# Reworking a minibinder for a snail gamma-glutamylcyclotransferase

The target, gamma-glutamylcyclotransferase from Biomphalaria: MSTLYFAYGSNMSLGRMRQFIPQANPIGPGQLLDHSLGFTTPLDEEFRRQWGGAPANVYRKQGQSVWGVVYDVAETQFSVMDKLEQGYQRVLLPVLVNEVVEEMWLYKLFEERFEDREQAVPKPGRQYMRLLIEGARQHALPREYIEFLGAIETEGNADLGDFHQSQHT

The starting minibinder, 78 residues long: MITNEEKREFFAEYMPQILKVVEDSEPEDMDEDFQEFLEENFDDFSPENQEVAEAILEELESGEFDLARFLYIYFKVI

The two are predicted to dock like this:
């Protein structure tokens, strides 16, 4: 049995999404109303030091939208996805797709926005952000949203040379 | 020394099989089952991929590698 999944992060890229879920079938662009796109901290301080970059999240924010890609996926794929979305919860939320509001699955962290805590907003990695922009273009998300993504400040990945800190110091 | 980029490329190549390991494993068994996947398929890997697999196997044995944690990084950070 199939169901709908809303991707607002790297899974907007079809190539990346099909590495994760080979049977993924894109339906088209979707709009998550009354949410804003943001970035959250890595799981812990050791991850932050080793990897840099921050994963995407969505936060309730009246009057703002997060654009993404709606996929039709097999329900059995969520058992794998749930294991890999550490800390994120799978939730059913209304998404506007093809001029119709459909309830569909997405992953989010339930946390206060960093701006509301007067904390610096974590930045995504350059490679990660390229995947979001690639996906946004592939699926013809609004030009203004693609421009918004392109204006997000990024940081380089801290260390892609080793899962632990590099032995070259 | 095997870089994280080389590990990423290895994972990109074998992602369907690795995700099958994840699907079939209880969370507490995931690293052991991944170790078995690497060992059982070792001779089928290219020489370059054998070097990556050896490094990962060594890290699994020492407790320095965590499959679920690396996949989180793969899909959500890099």
């Amino acid at each position: 049995m199939s169901t709908l999944y809303f991707a607002y992060g790297s899974n907007m890229s079809l190539g990346r999404m099909r590495q994760f879920i080979p049977q993924a079938n894109p339906i088209g662009p979707g709009q998550l109303l009354d949410h804003s796109l943001g970035f959250t901290t890595p799981l812990d301080e050791e991850f932050r030091r080793q990897w840099g970059g921050a994963p995407a999240n969505v936060y309730r924010k009246q009057g703002q939208s997060v654009w993404g890609v709606v996929y039709d996926v097999a329900e059995t794929q969520f058992s794998v996805m749930d294991k890999l979305e550490q800390g994120y919860q799978r939730v059913l939320l209304p998404v506007l797709v093809n001029e119709v509001v459909e309830e569909m699955w997405l992953y989010k962290l339930f946390e206060e926005r960093f701006e509301d805590r007067e904390q610096a907003v974590p930045k995504p990695g350059r490679q990660y952000m390229r995947l979001l922009i690639e996906g946004a273009r592939q699926h013809a998300l609004p030009r203004e949203y693609i421009e918004f993504l392109g204006a997000i400040e990024t940081e380089g990945n801290a260390d892609l040379g080793d899962f632990h800190q590099s032995q070259h110091t | 020394m095997i870089t994280n980029e080389e590990k990423r490329e290895f994972f990109a190549e074998y992602m369907p099989q690795i995700l099958k390991v994840v699907e079939d494993s209880e969370p507490e068994d995931m690293d052991e089952d991944f170790q078995e996947f690497l060992e059982e398929n070792f001779d089928d890997f290219s020489p370059e991929n054998q070097e990556v697999a050896e490094a990962i196997l060594e890290e699994l044995e020492s407790g320095e590698f965590d499959l679920a944690r690396f996949l989180y990084i793969y899909f959500k950070v890099i």

The target site combines aromatic and aliphatic side chains (F20, F47, W51, V80, L84, Y88, Y128) with polar and charged ones (S10, R16, D44, K83, E85). The binder meets it mainly through helix 1, helix 4 and the C-terminal tail.

All structures and binding outcomes here come from computation, not experiment. Each round modifies the reference, meaning the best design so far.

## Round 1: F70P + F75Q

These helix 4 changes are predicted to be strongly deleterious. F70 originally touches target W51, and F75 meets target R16, F20 and L84. The variant has no reliable pose. Lost aromatic packing and a helix-breaking proline are both plausible causes.

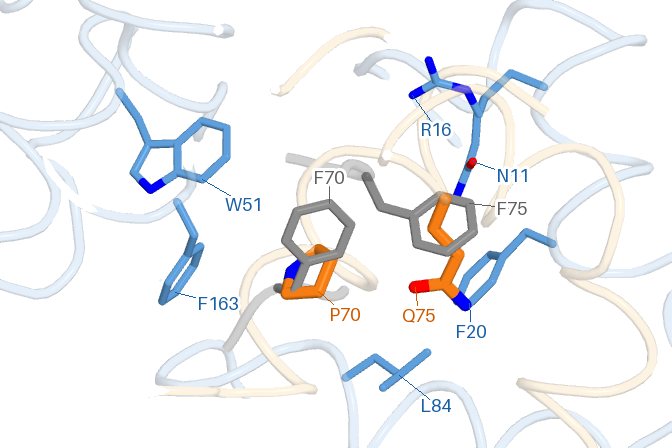
F70P + F75Q laid onto the earlier pose, with old side chains gray, new ones orange and target residues, including R16, F20, W51 and L84, blue. Each close-up shows one of several predicted models, with close polar atoms joined by dashes; the text goes by what most predictions agree on, which may be fewer bonds.

## Round 2: N4M

Methionine early in helix 1 is predicted to be neutral and is not kept. It retains asparagine's contact with target W51 and adds target D162, while binder I78 leaves W51.

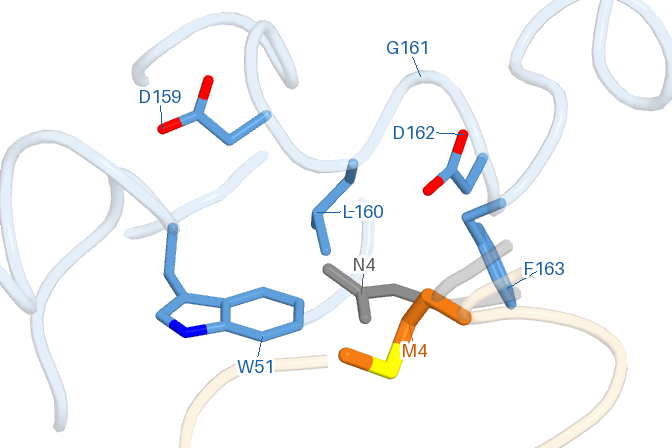
N4M near target W51, D162 and F163.

## Round 3: I73F

This helix 4 change roughly ties in silico, so isoleucine stays. Both side chains rest against target F47 and W51, and the ring finds no new partner.

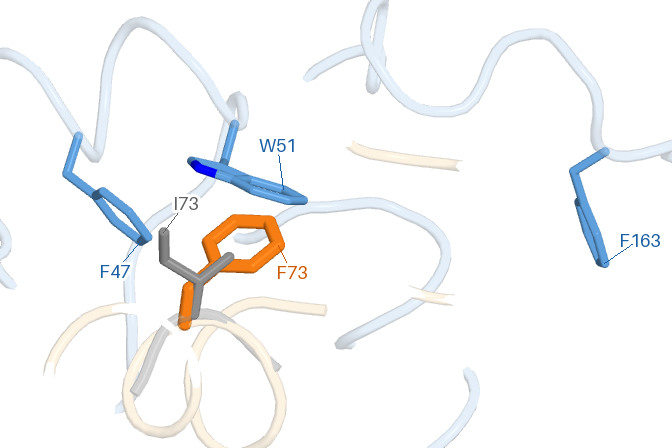
I73F beside target F47, W51 and F163.

## Round 4: F11V + V77L

The pair outperforms the start in silico and becomes the reference. Position 11, in helix 1, has no consistent target contact either way. In the tail, leucine trades valine's contact with target G53 for target Y128, plausibly a better hydrophobic partner. The pose also shifts, taking binder F75 off target S10 and R16. Neither change can be credited alone.

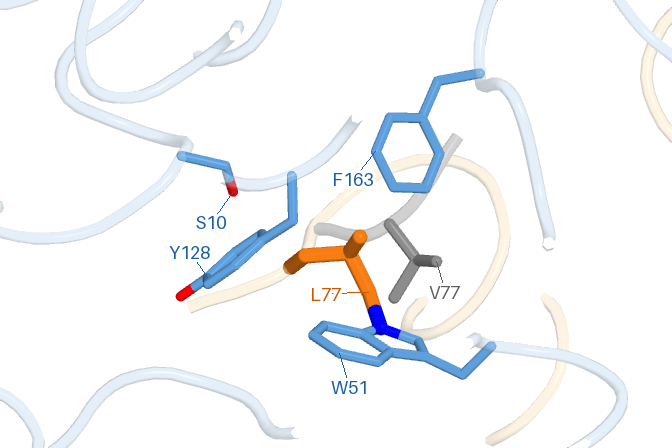
V77L near target W51 and Y128, with the old binder laid onto the new pose.

## Round 5: K76Q

Glutamine in the tail is predicted to strengthen binding and is carried forward. Lysine touches target F20 and forms a salt bridge with target E85. Q76 instead lies against target W51, hydrogen-bonds to the backbone of target Q50, and uses its own backbone to bond with target S10 and R16. This network appears to outweigh the lost charge pair.

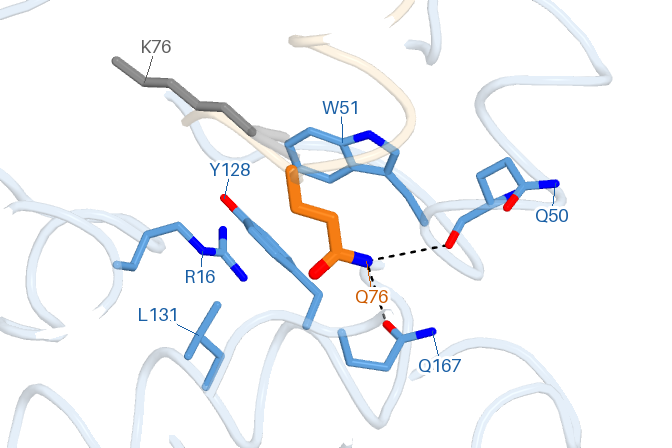
K76Q among target R16, Q50 and W51, with the old binder laid onto the new pose.

## Round 6: L19Y + Q76E

This combination is far inferior by the score. In the reference, L19 in helix 1 touches target F20 and Q76 ties down the tail, but the variant cannot be placed with confidence. Tyrosine may crowd its neighbour, and glutamate lacks glutamine's side-chain hydrogen-bond donor.

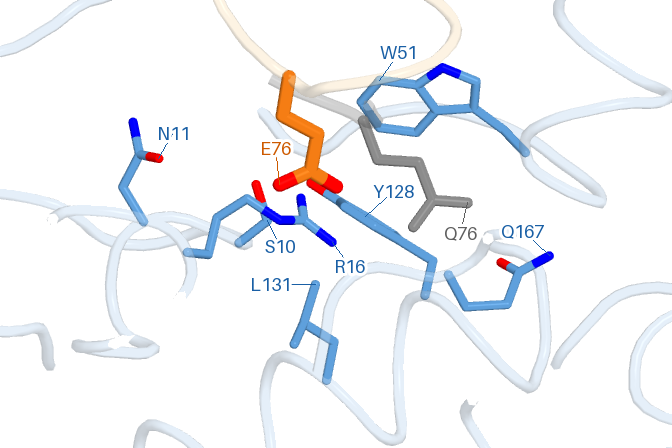
Q76E laid onto the earlier pose near target S10, R16 and W51.

## Round 7: S25K

Lysine in the loop after helix 1 is expected to hurt. The backbone hydrogen bond to target K83 survives, but the pose moves: binder L19 swaps target F20 for V80, and binder V22 leaves target V80 and L84. A positive charge near K83 may unsettle this packing.

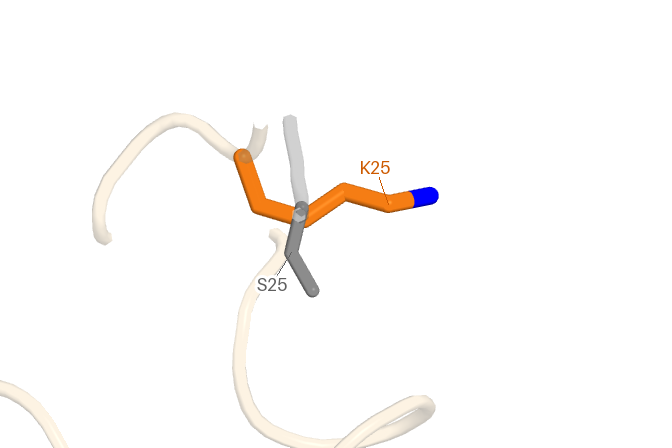
S25K, with the old binder laid onto the new pose and no target residue close enough to draw.

## Round 8: I73L + I78L

The double leucine variant underperforms in silico. Position 73 keeps target F47 but exchanges Q50 for E46. At the tail's end, L78 still meets target S10 and Y88 and gains E85, but loses W51, P55 and the backbone bond to Y128. Side-chain branching seems to matter at one or both positions.

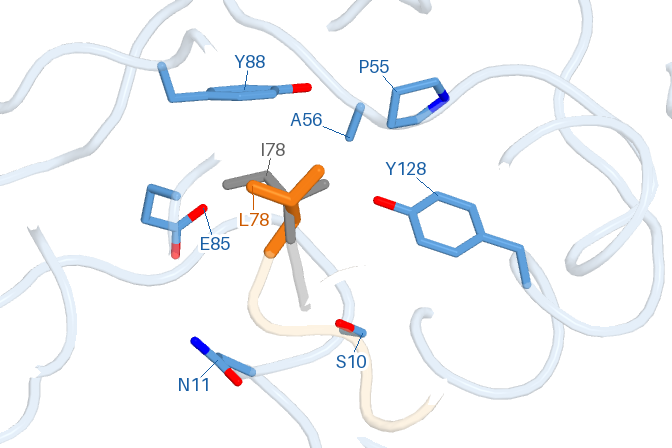
I78L among target S10, P55, E85, Y88 and Y128.

## Round 9: V22A + Y74F

Together, these changes are predicted to weaken binding greatly. V22, in helix 1, nestles against target V80, K83 and L84, whereas alanine keeps only the backbone bond to K83. In helix 4, F74 lacks the hydrogen bond that tyrosine makes with target E46. Either loss could contribute.

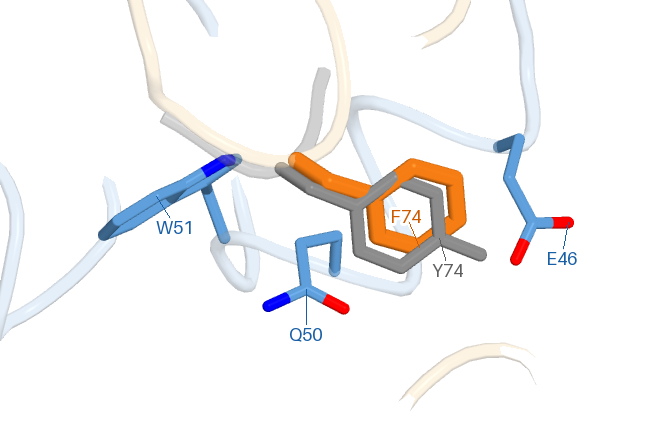
Y74F beside target E46, Q50 and W51.

## Round 10: A68S + I73P

These helix 4 changes are expected to hurt severely. In the reference, A68 only grazes the target, while I73 contacts target F47, Q50 and W51. No dependable pose emerges for the variant. Proline distorting the helix is a likely cause, though serine's share is unknown.

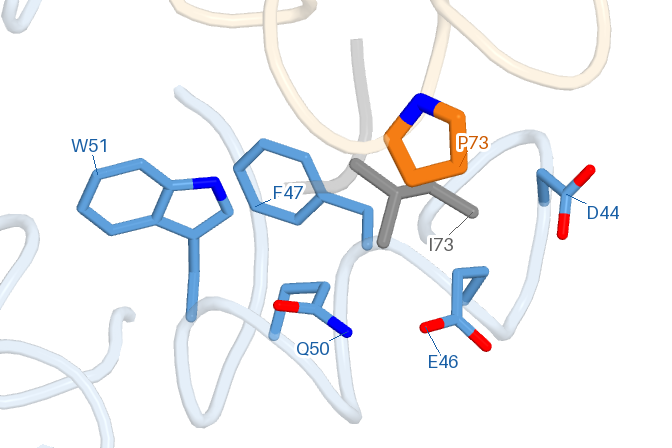
I73P laid onto the earlier pose near target F47, Q50 and W51.

## Round 11: R8K + Y72F

This variant is superior by the score and takes over as the reference. Neither residue at position 8, in helix 1, holds a lasting target contact. In helix 4, F72 keeps packing against target F47, W51 and Q86, gives up L43 and a backbone bond to W51, and gains E85 and Y88. Shedding the hydroxyl may let the ring settle better, although that change is not tested alone.

Binder Y74 also loses its bond to target E46 here, which suggests that V22A is the costlier change in round 9.

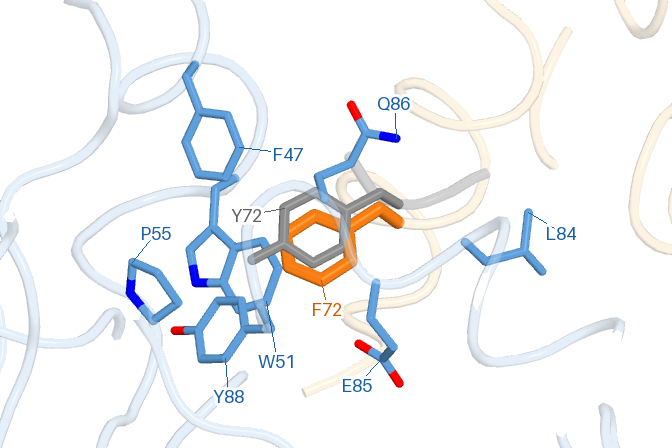
Y72F among target F47, W51, E85, Q86 and Y88.

## Round 12: R69K + L77A

The pair underperforms badly in silico. In helix 4, K69 preserves arginine's salt bridge with target D44 but not its contact with target F47. In the tail, A77 reaches target F20 but, unlike leucine, misses L84. Binder F72 and I73 also stop packing against target W51, so thinner hydrophobic contact is a plausible explanation.

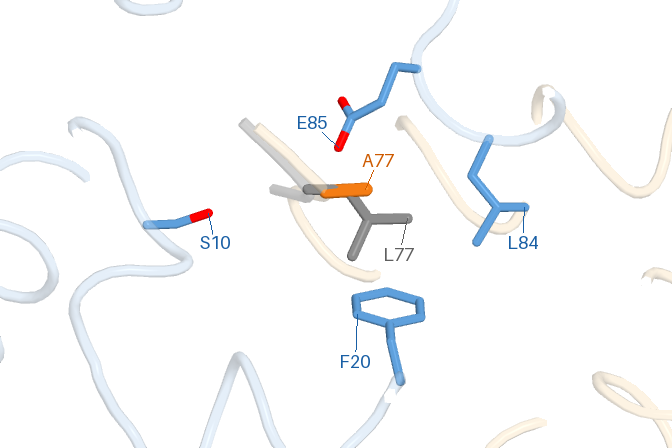
L77A near target F20 and L84.

## Round 13: K8W

Tryptophan at this helix 1 position is predicted to be deleterious. Neither it nor lysine engages the target consistently. Binder Y74 slips off target Q50, but the contacts offer no clear explanation.

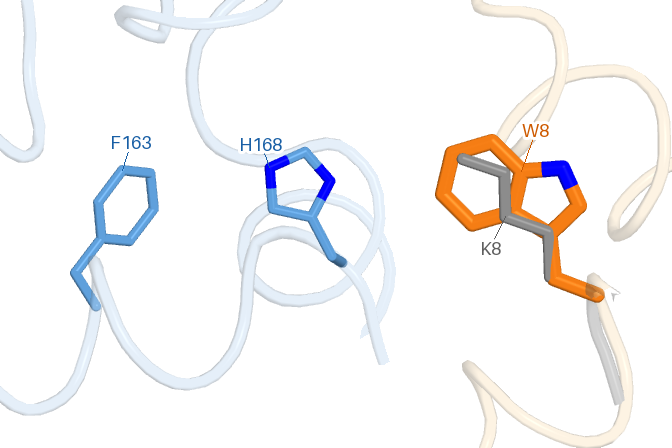
K8W with target F163 and H168.

## Round 14: V22W

This helix 1 change is predicted to weaken binding sharply. Tryptophan keeps valine's contacts with target K83 but loses V80 and L84. Elsewhere, binder E23 loses its backbone bond to target K83, and binder F72 and I73 trade packing for backbone bonds at target W51. The ring is probably too large for this patch.

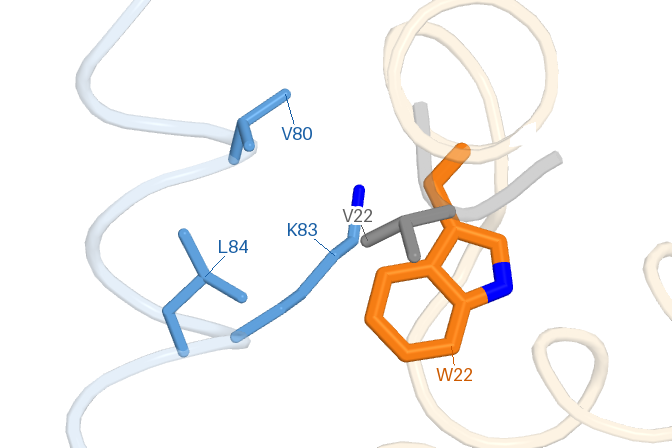
V22W beside target V80, K83 and L84.

## Round 15: E6D + D31N

These changes, in helices 1 and 2, are predicted to be neutral, and the reference stands. That fits positions with no stable target contact before or after.

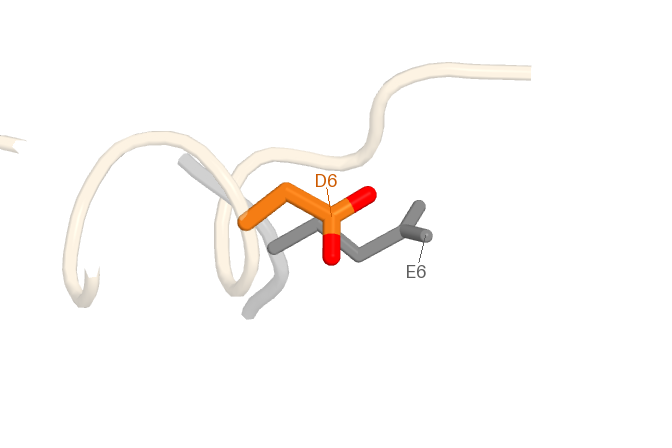
E6D, with no target residue near enough to draw.

## Round 16: L71W + I78N

The result is inferior by the score. In helix 4, W71 adds target F20 to leucine's contact with L84. N78 gains hydrogen bonds to target N11 and Y88 but gives up isoleucine's packing against W51 and Y88. Binder I73, Y74 and F75 lose contacts too. The new polar bonds may not repay the lost hydrophobic burial, though tryptophan could share the blame.

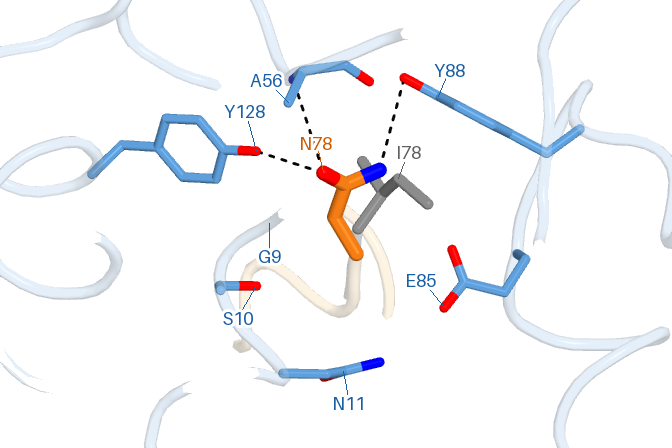
I78N among target S10, N11, Y88 and Y128.

## Round 17: V22E + Y74H

This pair is predicted to be highly deleterious. The reference sets V22 against target V80, K83 and L84, and Y74 against target Q50, while the variant yields no trustworthy pose. Putting a charge on valine's largely hydrophobic patch is the likelier problem, but histidine's effect cannot be separated.

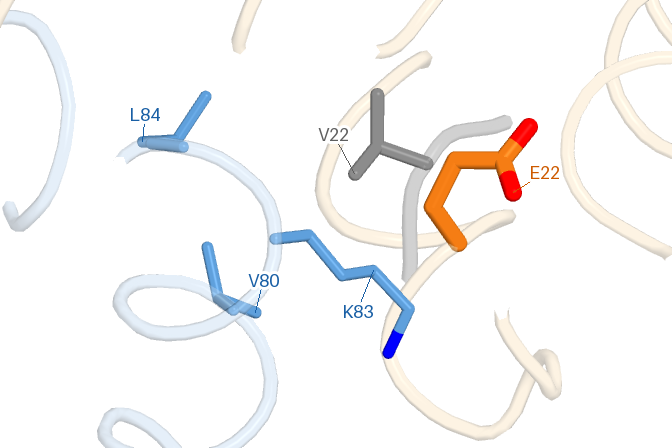
V22E laid onto the earlier pose beside target V80, K83 and L84.

## The final design: R8K + F11V + Y72F + K76Q + V77L

The best design overall is the one from round 11: MITNEEKKEFVAEYMPQILKVVEDSEPEDMDEDFQEFLEENFDDFSPENQEVAEAILEELESGEFDLARFLFIYFQLI

It far outperforms the start in silico, and its interface is predicted with confidence.

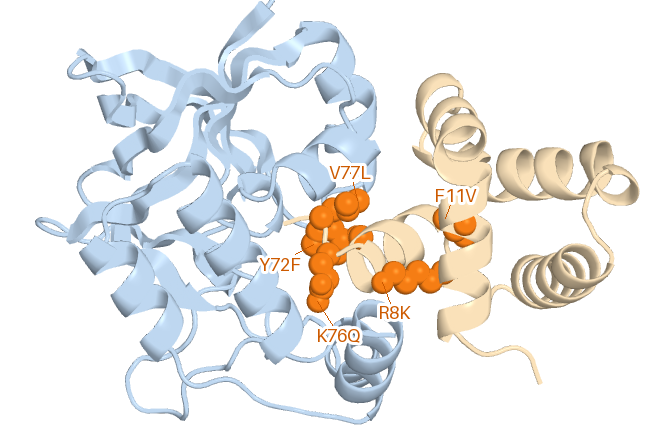
The final complex, with the target pale blue, the binder pale orange and side chains that differ from the start as orange spheres.

## What this target wants from a binder

The predictions favor well-fitted hydrophobic side chains supported by backbone hydrogen bonds. In helix 1, that means L19 on target F20 and a compact valine at 22 on target V80, K83 and L84. In helix 4, F72 and I73 cover target F47 and W51, while R69 both pairs with target D44 and leans on F47. In the tail, they favor neutral, hydrogen-bonding glutamine at 76, leucine at 77 to span target F20 and L84, and isoleucine at 78 against target W51 and Y88.

They disfavor tryptophan at binder positions 8 and 22 and lysine at 25. Paired changes give more tentative warnings against proline in helix 4, alanine at 22 or 77, glutamate at 22 or 76, and a polar side chain at 75 or 78.